# A nanobody on the helical face of a MerR family regulator

The surface this nanobody covers on its target, a bacterial MerR family transcriptional regulator, is almost entirely helical. Alanine, phenylalanine, leucine and valine side chains give it a hydrophobic stretch, with aspartates, arginines and a histidine alongside. Nothing here is measured in a lab: both the structures and the verdict on each mutation come from a prediction model.

Target sequence: MKTIDLQAFLLDSRIERVVLERWIARRWVLSIDDDGQPVLTDADAARACFIRDLTRDFGVNDEGIDLVLHLVDQLHGLRRMLADVRVQLDTVSPGQRDSTG

Starting nanobody: QVQLVESGGGLVQAGDSLRLSCAASGLTFGLSGMGWFRQAPGREREFVASITGGGFTFYGTDSVKGRFAISRDNAKNTMYLQMNSLKPEDTAVYYCAADEFGFYLEDFFYWGQGTQVTVSS

Folding the sequences together gives this model.
Amino acid sequence: MKTIDLQAFLLDSRIERVVLERWIARRWVLSIDDDGQPVLTDADAARACFIRDLTRDFGVNDEGIDLVLHLVDQLHGLRRMLADVRVQLDTVSPGQRDSTG
Amino acid sequence: QVQLVESGGGLVQAGDSLRLSCAASGLTFGLSGMGWFRQAPGREREFVASITGGGFTFYGTDSVKGRFAISRDNAKNTMYLQMNSLKPEDTAVYYCAADEFGFYLEDFFYWGQGTQVTVSS
């Protein structure tokens, strides 16, 4: 992951600075403050774009966004945990894994 | 069931252009993130580019940025990678990747089988 150019990102995504700052304050988007300016990774920027798509394209209100982000974060966490377990099983018993398709 | 099918790979000369396609089925339109990764023999898989459901793009290295362009046609559920000014170091298997909730760059859940791109001098 790499740090993005915030001004270019806001221009290209058409996300207003004040809106992004509100999302950071709500902890919907994580950032690190550096000399009074938020620093976002490319993953943080992608998350901001996902939140914008929910509001702009699907009309999800703030309470709905909070719920969706919680559930999606849980889903991705579980999927990552599953991938780690599969790697561990492959190192202990290579070739025991069934084909899935 | 989500399936991703890459096409458009092949053997080309240095300096040529090539356009990869990834046809997706089983994904919900508008929210899915999609991306391209590549893996050369003996190297780790490398992030090339990704695109959000809403069309925002990310690129891996500066050497890819400016030469490669990712795009998507959500009506066709198809993602593209336009590769220009190809170099022998671009030789790799290129993989399409996707996730239903499109904001992860490294943790795509669905993967295609890959398409070989070979760039000869």

Numbering runs sequentially along each chain and follows no antibody scheme. At the start, the binder's CDR1 rests Leu31 against target Phe50, Leu54 and Phe58. CDR2 bridges the target's N-terminal region and the helix carrying Ala46 and Cys49, while CDR3 reaches from that helix to the one carrying Val72 and Arg79. Each round makes one mutation in the incumbent, the best design so far.

## The aromatic residues of CDR2 and CDR3

Round 1 changes binder phenylalanine 109 to aspartate, and computed binding goes down sharply. In the starting design, this CDR3 ring lies against target Arg79. An aspartate could in principle pair with that arginine, but the mutant cannot be placed reliably on the target, so there are no new contacts to interpret. The starting design remains the incumbent.

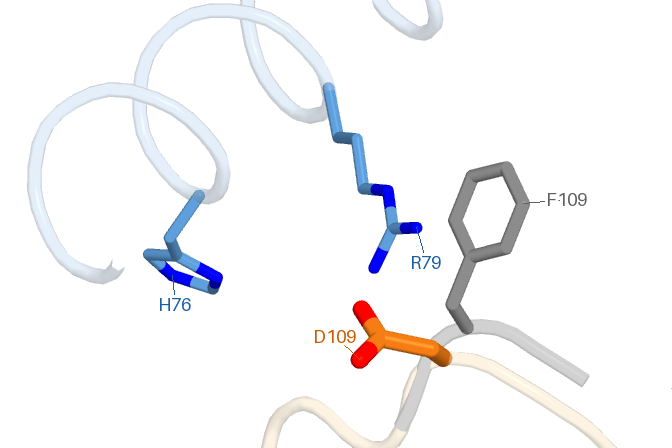
Binder phenylalanine 109 to aspartate, with the old side chain in gray, the new one in orange, and target His76 and Arg79 in blue. Each close-up shows one of several predicted models, with close polar atoms joined by dashes; some don't hold up in repeat predictions, and the text doesn't count them.

Round 2 takes binder phenylalanine 56 to tyrosine, and predicted affinity is higher. Either ring at this CDR2 position sits against target Phe9, Asp12, Ser13 and Cys49, so the contacts alone do not explain the gain. A hydroxyl may simply suit these partly polar surroundings. The Tyr56 design becomes the incumbent.

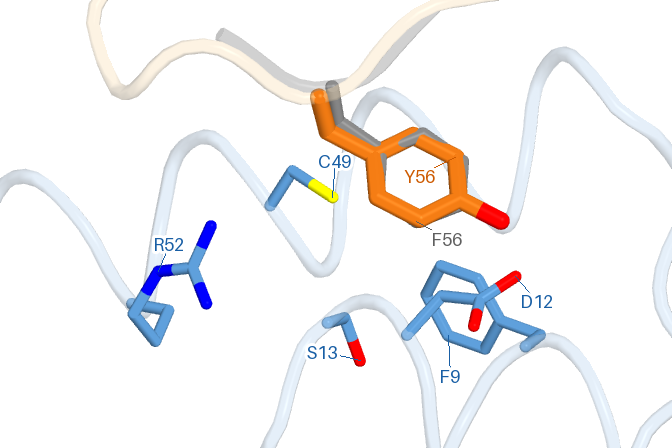
Binder phenylalanine 56 to tyrosine, beside target Phe9, Asp12, Ser13, Cys49 and Arg52.

In round 3, binder phenylalanine 109 to leucine is predicted to be harmful. Leucine still touches target Arg79, although over in CDR2, binder Thr52 loses its contact with target Cys49. A flat aromatic face is probably a better partner for arginine's guanidinium than a branched aliphatic chain. Phe109 stays.

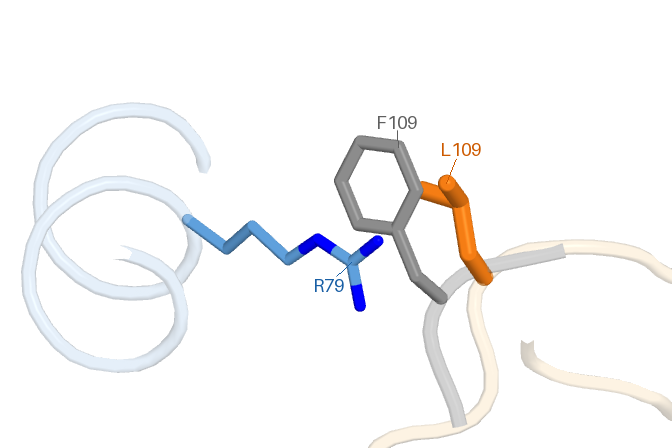
Binder phenylalanine 109 to leucine, next to target Arg79.

Round 4, binder phenylalanine 58 to valine, is predicted to be harmless, with no clear gain. The CDR2 ring covers target Asp42, Ala45 and Ala46, whereas valine reaches only Asp42. Binder Tyr56 leaves target Asp12 and Ser13 for Ala45 and a hydrogen bond to Asp42, which may compensate, and binder Thr52 comes off target Cys49. The incumbent keeps its phenylalanine.

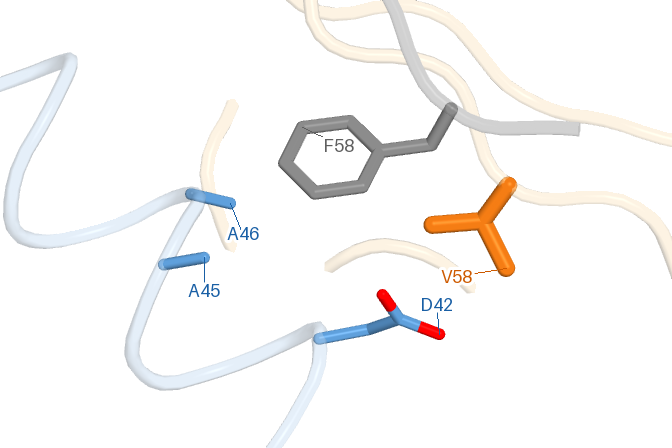
Binder phenylalanine 58 to valine, with target Asp42, Ala45 and Ala46.

Round 5 mutates binder tyrosine 104 to glycine, which is predicted to destabilize the complex greatly. In the incumbent, this CDR3 tyrosine lies on target Val72 and His76 and hydrogen-bonds to Asp73; glycine holds no lasting contact. Other contacts in the loop shift too: despite a few gains, binder Phe101 loses target Phe50 and Val72, and binder Asp107 loses its hydrogen bond to target His76. The tyrosine may therefore brace CDR3 as well as touch the target, and it is retained.

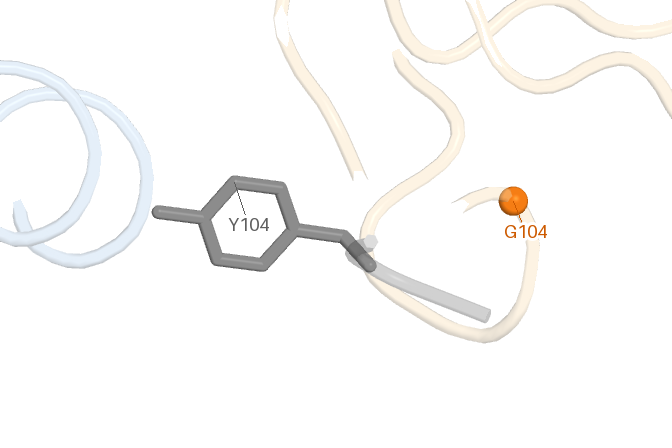
Binder tyrosine 104 to glycine, with the old binder laid onto the new pose and no target residue close enough to draw.

Round 6 changes binder phenylalanine 58 to tyrosine, and computed binding is about the same. The new ring keeps target Asp42 but gives up Ala45 and Ala46. Binder Tyr56 takes over both alanines and hydrogen-bonds to Asp42, at the cost of target Asp12 and Ser13, while binder Thr52 again loses target Cys49. It looks like an even trade, and the mutation is not carried forward.

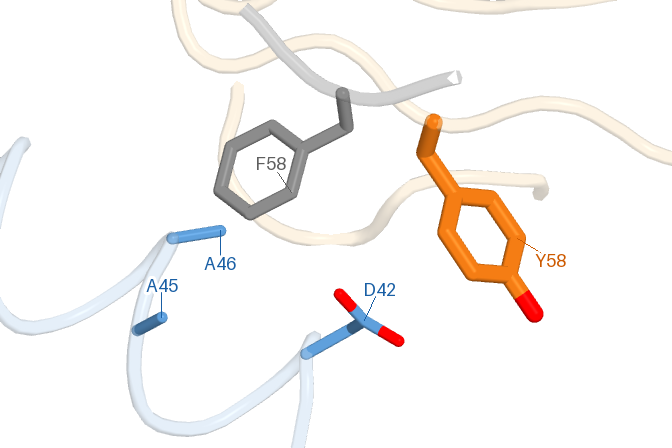
Binder phenylalanine 58 to tyrosine, near target Asp42, Ala45 and Ala46.

With binder tyrosine 104 to tryptophan in round 7, predicted affinity is essentially unchanged. The indole covers target Val72 and His76 as the tyrosine does, but makes no hydrogen bond to Asp73. This suggests that a large ring on that patch matters more than the particular polar contact. The incumbent stands.

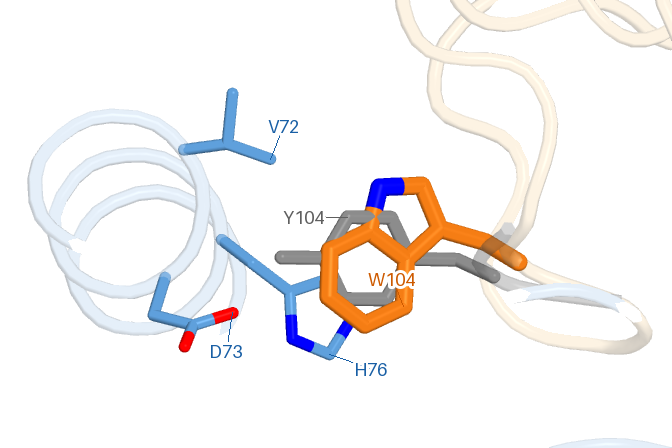
Binder tyrosine 104 to tryptophan, with target Val72, Asp73 and His76.

Round 8 turns binder tyrosine 110 to phenylalanine, a change predicted to be harmless. Removing the hydroxyl removes this CDR3 residue's hydrogen bond to target Arg79, and the remaining ring only grazes the arginine. That bond appears to add little, perhaps because several other binder residues engage Arg79. With nothing gained, Tyr110 stays.

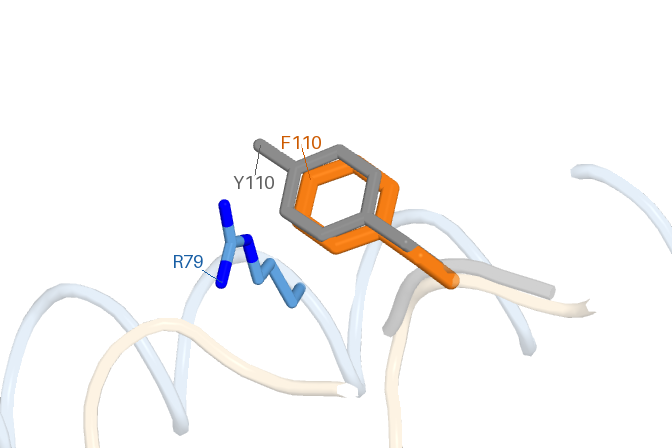
Binder tyrosine 110 to phenylalanine, beside target Arg79.

## Where CDR2 meets the target's N-terminal region

In round 9, binder tyrosine 56 goes to serine, and predicted affinity is lower. Serine keeps target Cys49 and finds a hydrogen bond to target Arg52, but no longer reaches Phe9, Asp12 or Ser13. Binder Phe58 also loses target Asp42, and binder Asp107 its hydrogen bond to target His76. The new polar contact seems a poor substitute for the ring's broad surface, and the mutation is dropped.

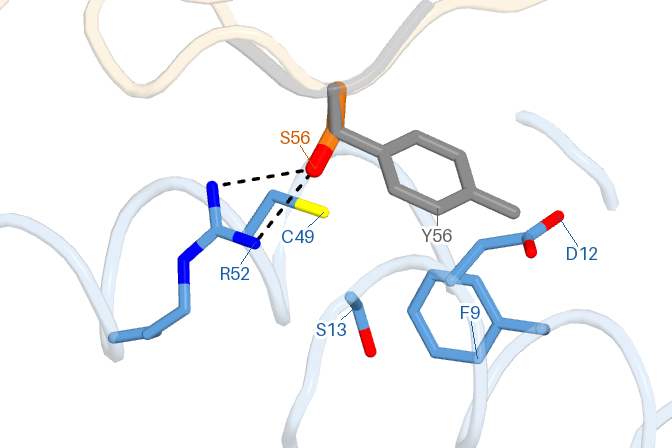
Binder tyrosine 56 to serine, among target Phe9, Asp12, Ser13, Cys49 and Arg52.

Round 10, binder phenylalanine 58 to tryptophan, is predicted to destabilize the complex. The indole touches target Lys2 and Asp42, leaving Ala45 and Ala46 to binder Tyr56. The surrounding contacts change just as they do with the harmless tyrosine of round 6, so they do not explain the loss. The extra bulk may be awkward to accommodate. The incumbent is unchanged.

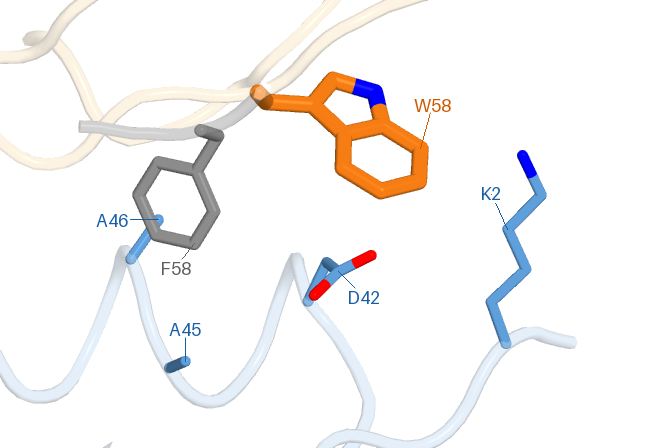
Binder phenylalanine 58 to tryptophan, with target Lys2, Asp42, Ala45 and Ala46.

## CDR3 along the helix bearing target His76 and Arg79

Round 11 changes binder aspartate 107 to glutamine, and computed binding holds roughly level. The salt bridge to target Arg80 disappears, but glutamine still hydrogen-bonds to target His76 and now rests against it. Binder Phe103 also picks up His76, while binder Leu105 loses target Asp42. The charge pair thus looks replaceable, though Asp107 remains in the incumbent.

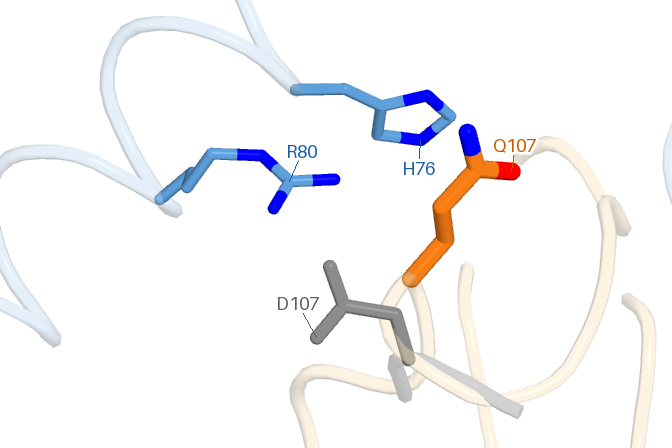
Binder aspartate 107 to glutamine, near target His76 and Arg80.

Binder tyrosine 104 to histidine, in round 12, is predicted to be harmful. Histidine keeps none of the tyrosine's steady contacts with target Val72, Asp73 and His76. Taken with glycine and tryptophan, this suggests that the site needs a large, fairly hydrophobic ring. Unlike glycine, histidine leaves the loop's other contacts intact, which may explain the smaller penalty. Tyr104 is kept.

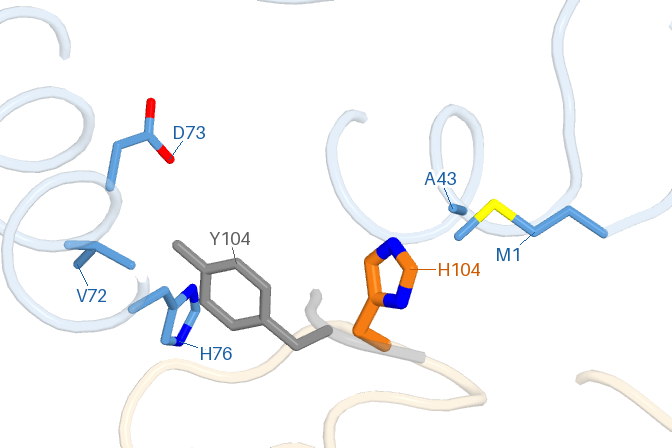
Binder tyrosine 104 to histidine, with target Met1, Ala43, Val72, Asp73 and His76.

Round 13 takes binder glutamate 100 to alanine, and computed binding goes down. The salt bridge to target Arg79 is gone, alanine offers no stable contact in its place, and binder Tyr110 loses its hydrogen bond to the same arginine. Since round 8 removes that hydrogen bond at no evident cost, the salt bridge is the likelier cause. The glutamate stays.

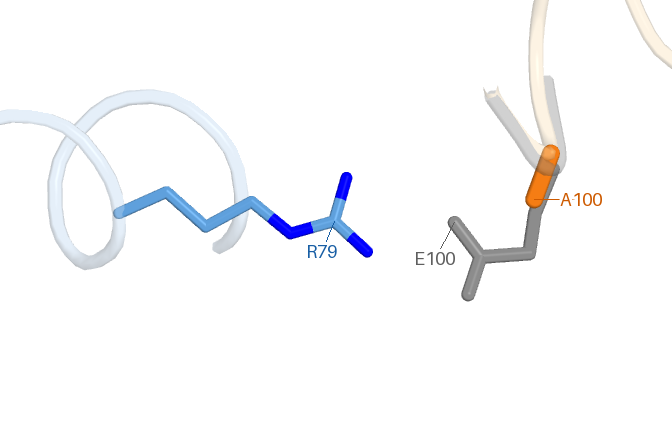
Binder glutamate 100 to alanine, next to target Arg79.

## Around the target's aspartates and arginines

In round 14, binder tyrosine 56 to lysine makes predicted affinity much lower. Lysine forms a salt bridge with target Asp12 but gives up the ring's packing across Phe9, Asp12, Ser13 and Cys49. Nearby, binder Thr52 loses target Cys49, and binder Gly54 loses its backbone hydrogen bond to target Asp53. A flexible charged chain apparently cannot seat CDR2 as a ring does, and the incumbent keeps Tyr56.

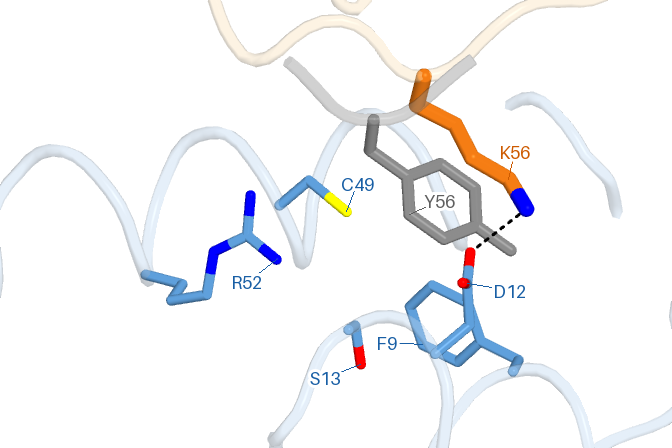
Binder tyrosine 56 to lysine, beside target Phe9, Asp12, Ser13, Cys49 and Arg52.

Round 15 makes binder phenylalanine 109 to aspartate on the Tyr56 incumbent, and it is predicted to be very harmful. This time the model places the aspartate in a salt bridge with target Arg79, while binder Tyr110 loses its hydrogen bond there. With binder Glu100 already paired to that arginine, a second carboxylate probably adds little and is costly to strip of water. Phe109 is retained.

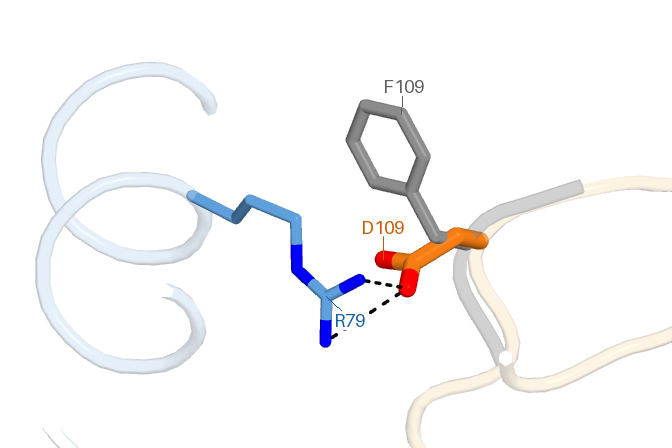
Binder phenylalanine 109 to aspartate, with target Arg79.

Round 16 changes binder glycine 54 to serine and is predicted to destabilize the complex. The CDR2 backbone hydrogen bond to target Asp53 gives way to a hydrogen bond with target Arg52. Binder Thr52 gains target Ala46, and binder Tyr56 loses target Ser13. Glycine may permit a backbone shape or close approach that a side chain disturbs, and it stays in place.

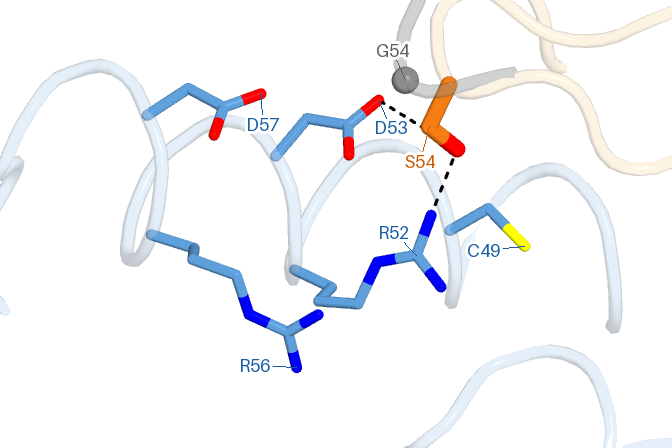
Binder glycine 54 to serine, near target Cys49, Arg52, Asp53, Arg56 and Asp57.

## The hydrophobic stretch between target Ala45 and Leu75

Round 17 mutates binder phenylalanine 101 to leucine, and predicted affinity is lower. The CDR3 ring spans two target helices, touching Phe50 on one and Val72 and Leu75 on the other. Leucine keeps Val72 and Leu75 and adds His76, but loses Phe50. That missing aromatic contact is a plausible reason for the drop, and the leucine is set aside.

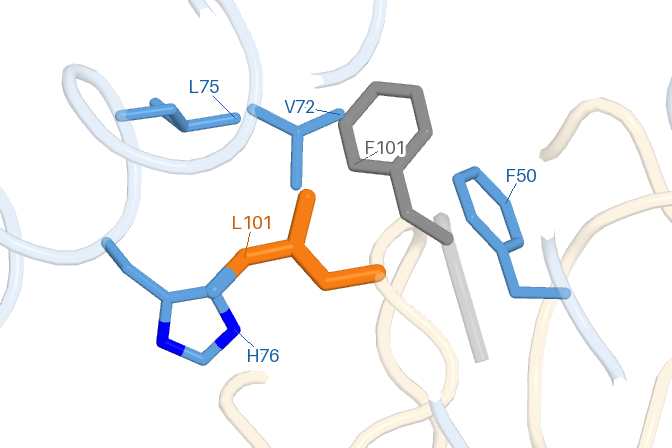
Binder phenylalanine 101 to leucine, among target Phe50, Val72, Leu75 and His76.

In round 18, binder phenylalanine 58 goes to threonine, and computed binding goes down. Like valine, threonine touches only target Asp42, while binder Tyr56 moves from target Asp12 and Ser13 onto the alanines and binder Thr52 loses target Cys49. The contacts hardly distinguish it from the harmless valine. As the two are similar in shape, threonine's polar hydroxyl may be the liability. The incumbent stands.

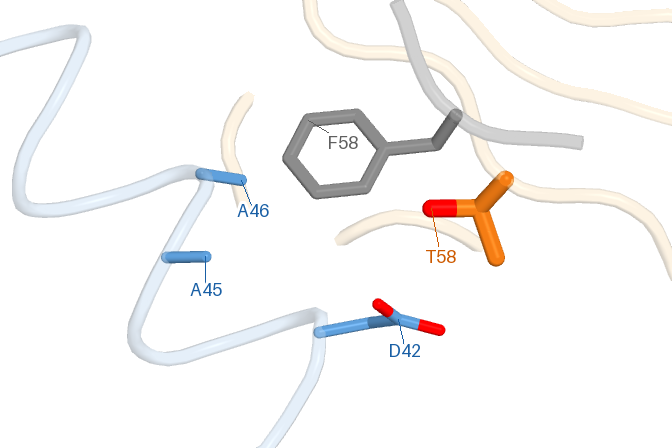
Binder phenylalanine 58 to threonine, with target Asp42, Ala45 and Ala46.

Round 19 changes binder phenylalanine 101 to tyrosine, which is predicted to stabilize the complex. The ring still spans target Phe50 and Val72, trades Leu75 for His76, and the residue now hydrogen-bonds to both His76 and Arg79. Binder Asp99 loses its salt bridge to target Arg79. Adding polar contacts while preserving the aromatic bridge seems to outweigh that loss, and this design becomes the incumbent.

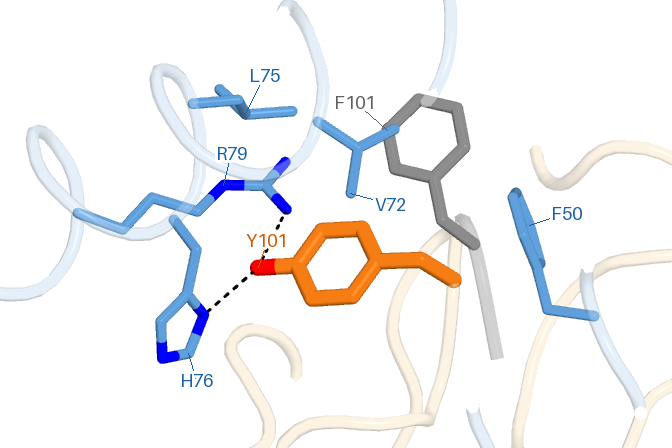
Binder phenylalanine 101 to tyrosine, with target Phe50, Val72, Leu75, His76 and Arg79.

## The whole interface

The best design carries two mutations, phenylalanine 56 to tyrosine and phenylalanine 101 to tyrosine. Its predicted affinity is much higher than that of the starting nanobody, and its interface is modelled with confidence.

Final nanobody: QVQLVESGGGLVQAGDSLRLSCAASGLTFGLSGMGWFRQAPGREREFVASITGGGYTFYGTDSVKGRFAISRDNAKNTMYLQMNSLKPEDTAVYYCAADEYGFYLEDFFYWGQGTQVTVSS

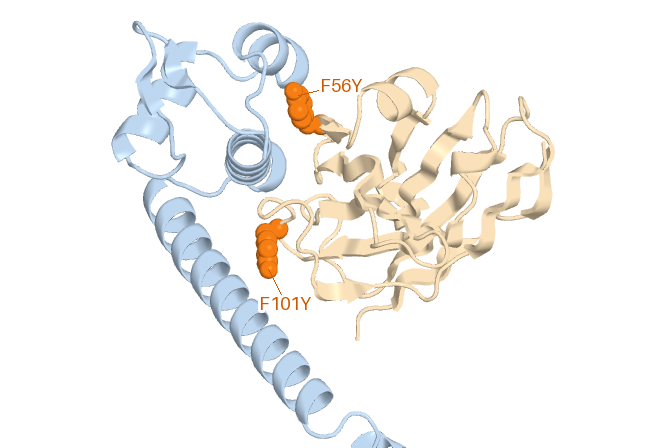
The final complex, with the target in pale blue, the binder in pale orange, and the side chains that differ from the start as orange spheres.

On this target, the predictions favor aromatic rings laid across the helices. Tyrosine does best of the residues tried at binder position 56, against target Phe9 and Cys49, and at position 101, between target Phe50 and Val72. Binder position 104 favors tyrosine or tryptophan over target His76. Target Arg79 is best served by a ring at binder position 109 together with the carboxylate of Glu100, and binder position 54 favors glycine, with its backbone bonded to target Asp53. Binder Leu31, Phe103 and Leu105 also cover hydrophobic surface, but their importance is untested.

There is more latitude elsewhere in the binder. Position 58 accepts phenylalanine, tyrosine or valine, though tryptophan and threonine lower predicted affinity; position 107 tolerates glutamine, and position 110 phenylalanine. The predictions argue against shrinking the rings at binder positions 56, 101, 104 and 109, and especially against glycine at 104 or a charge at 56 or 109. At those last two sites, computed binding falls steeply even when the new side chain forms a salt bridge.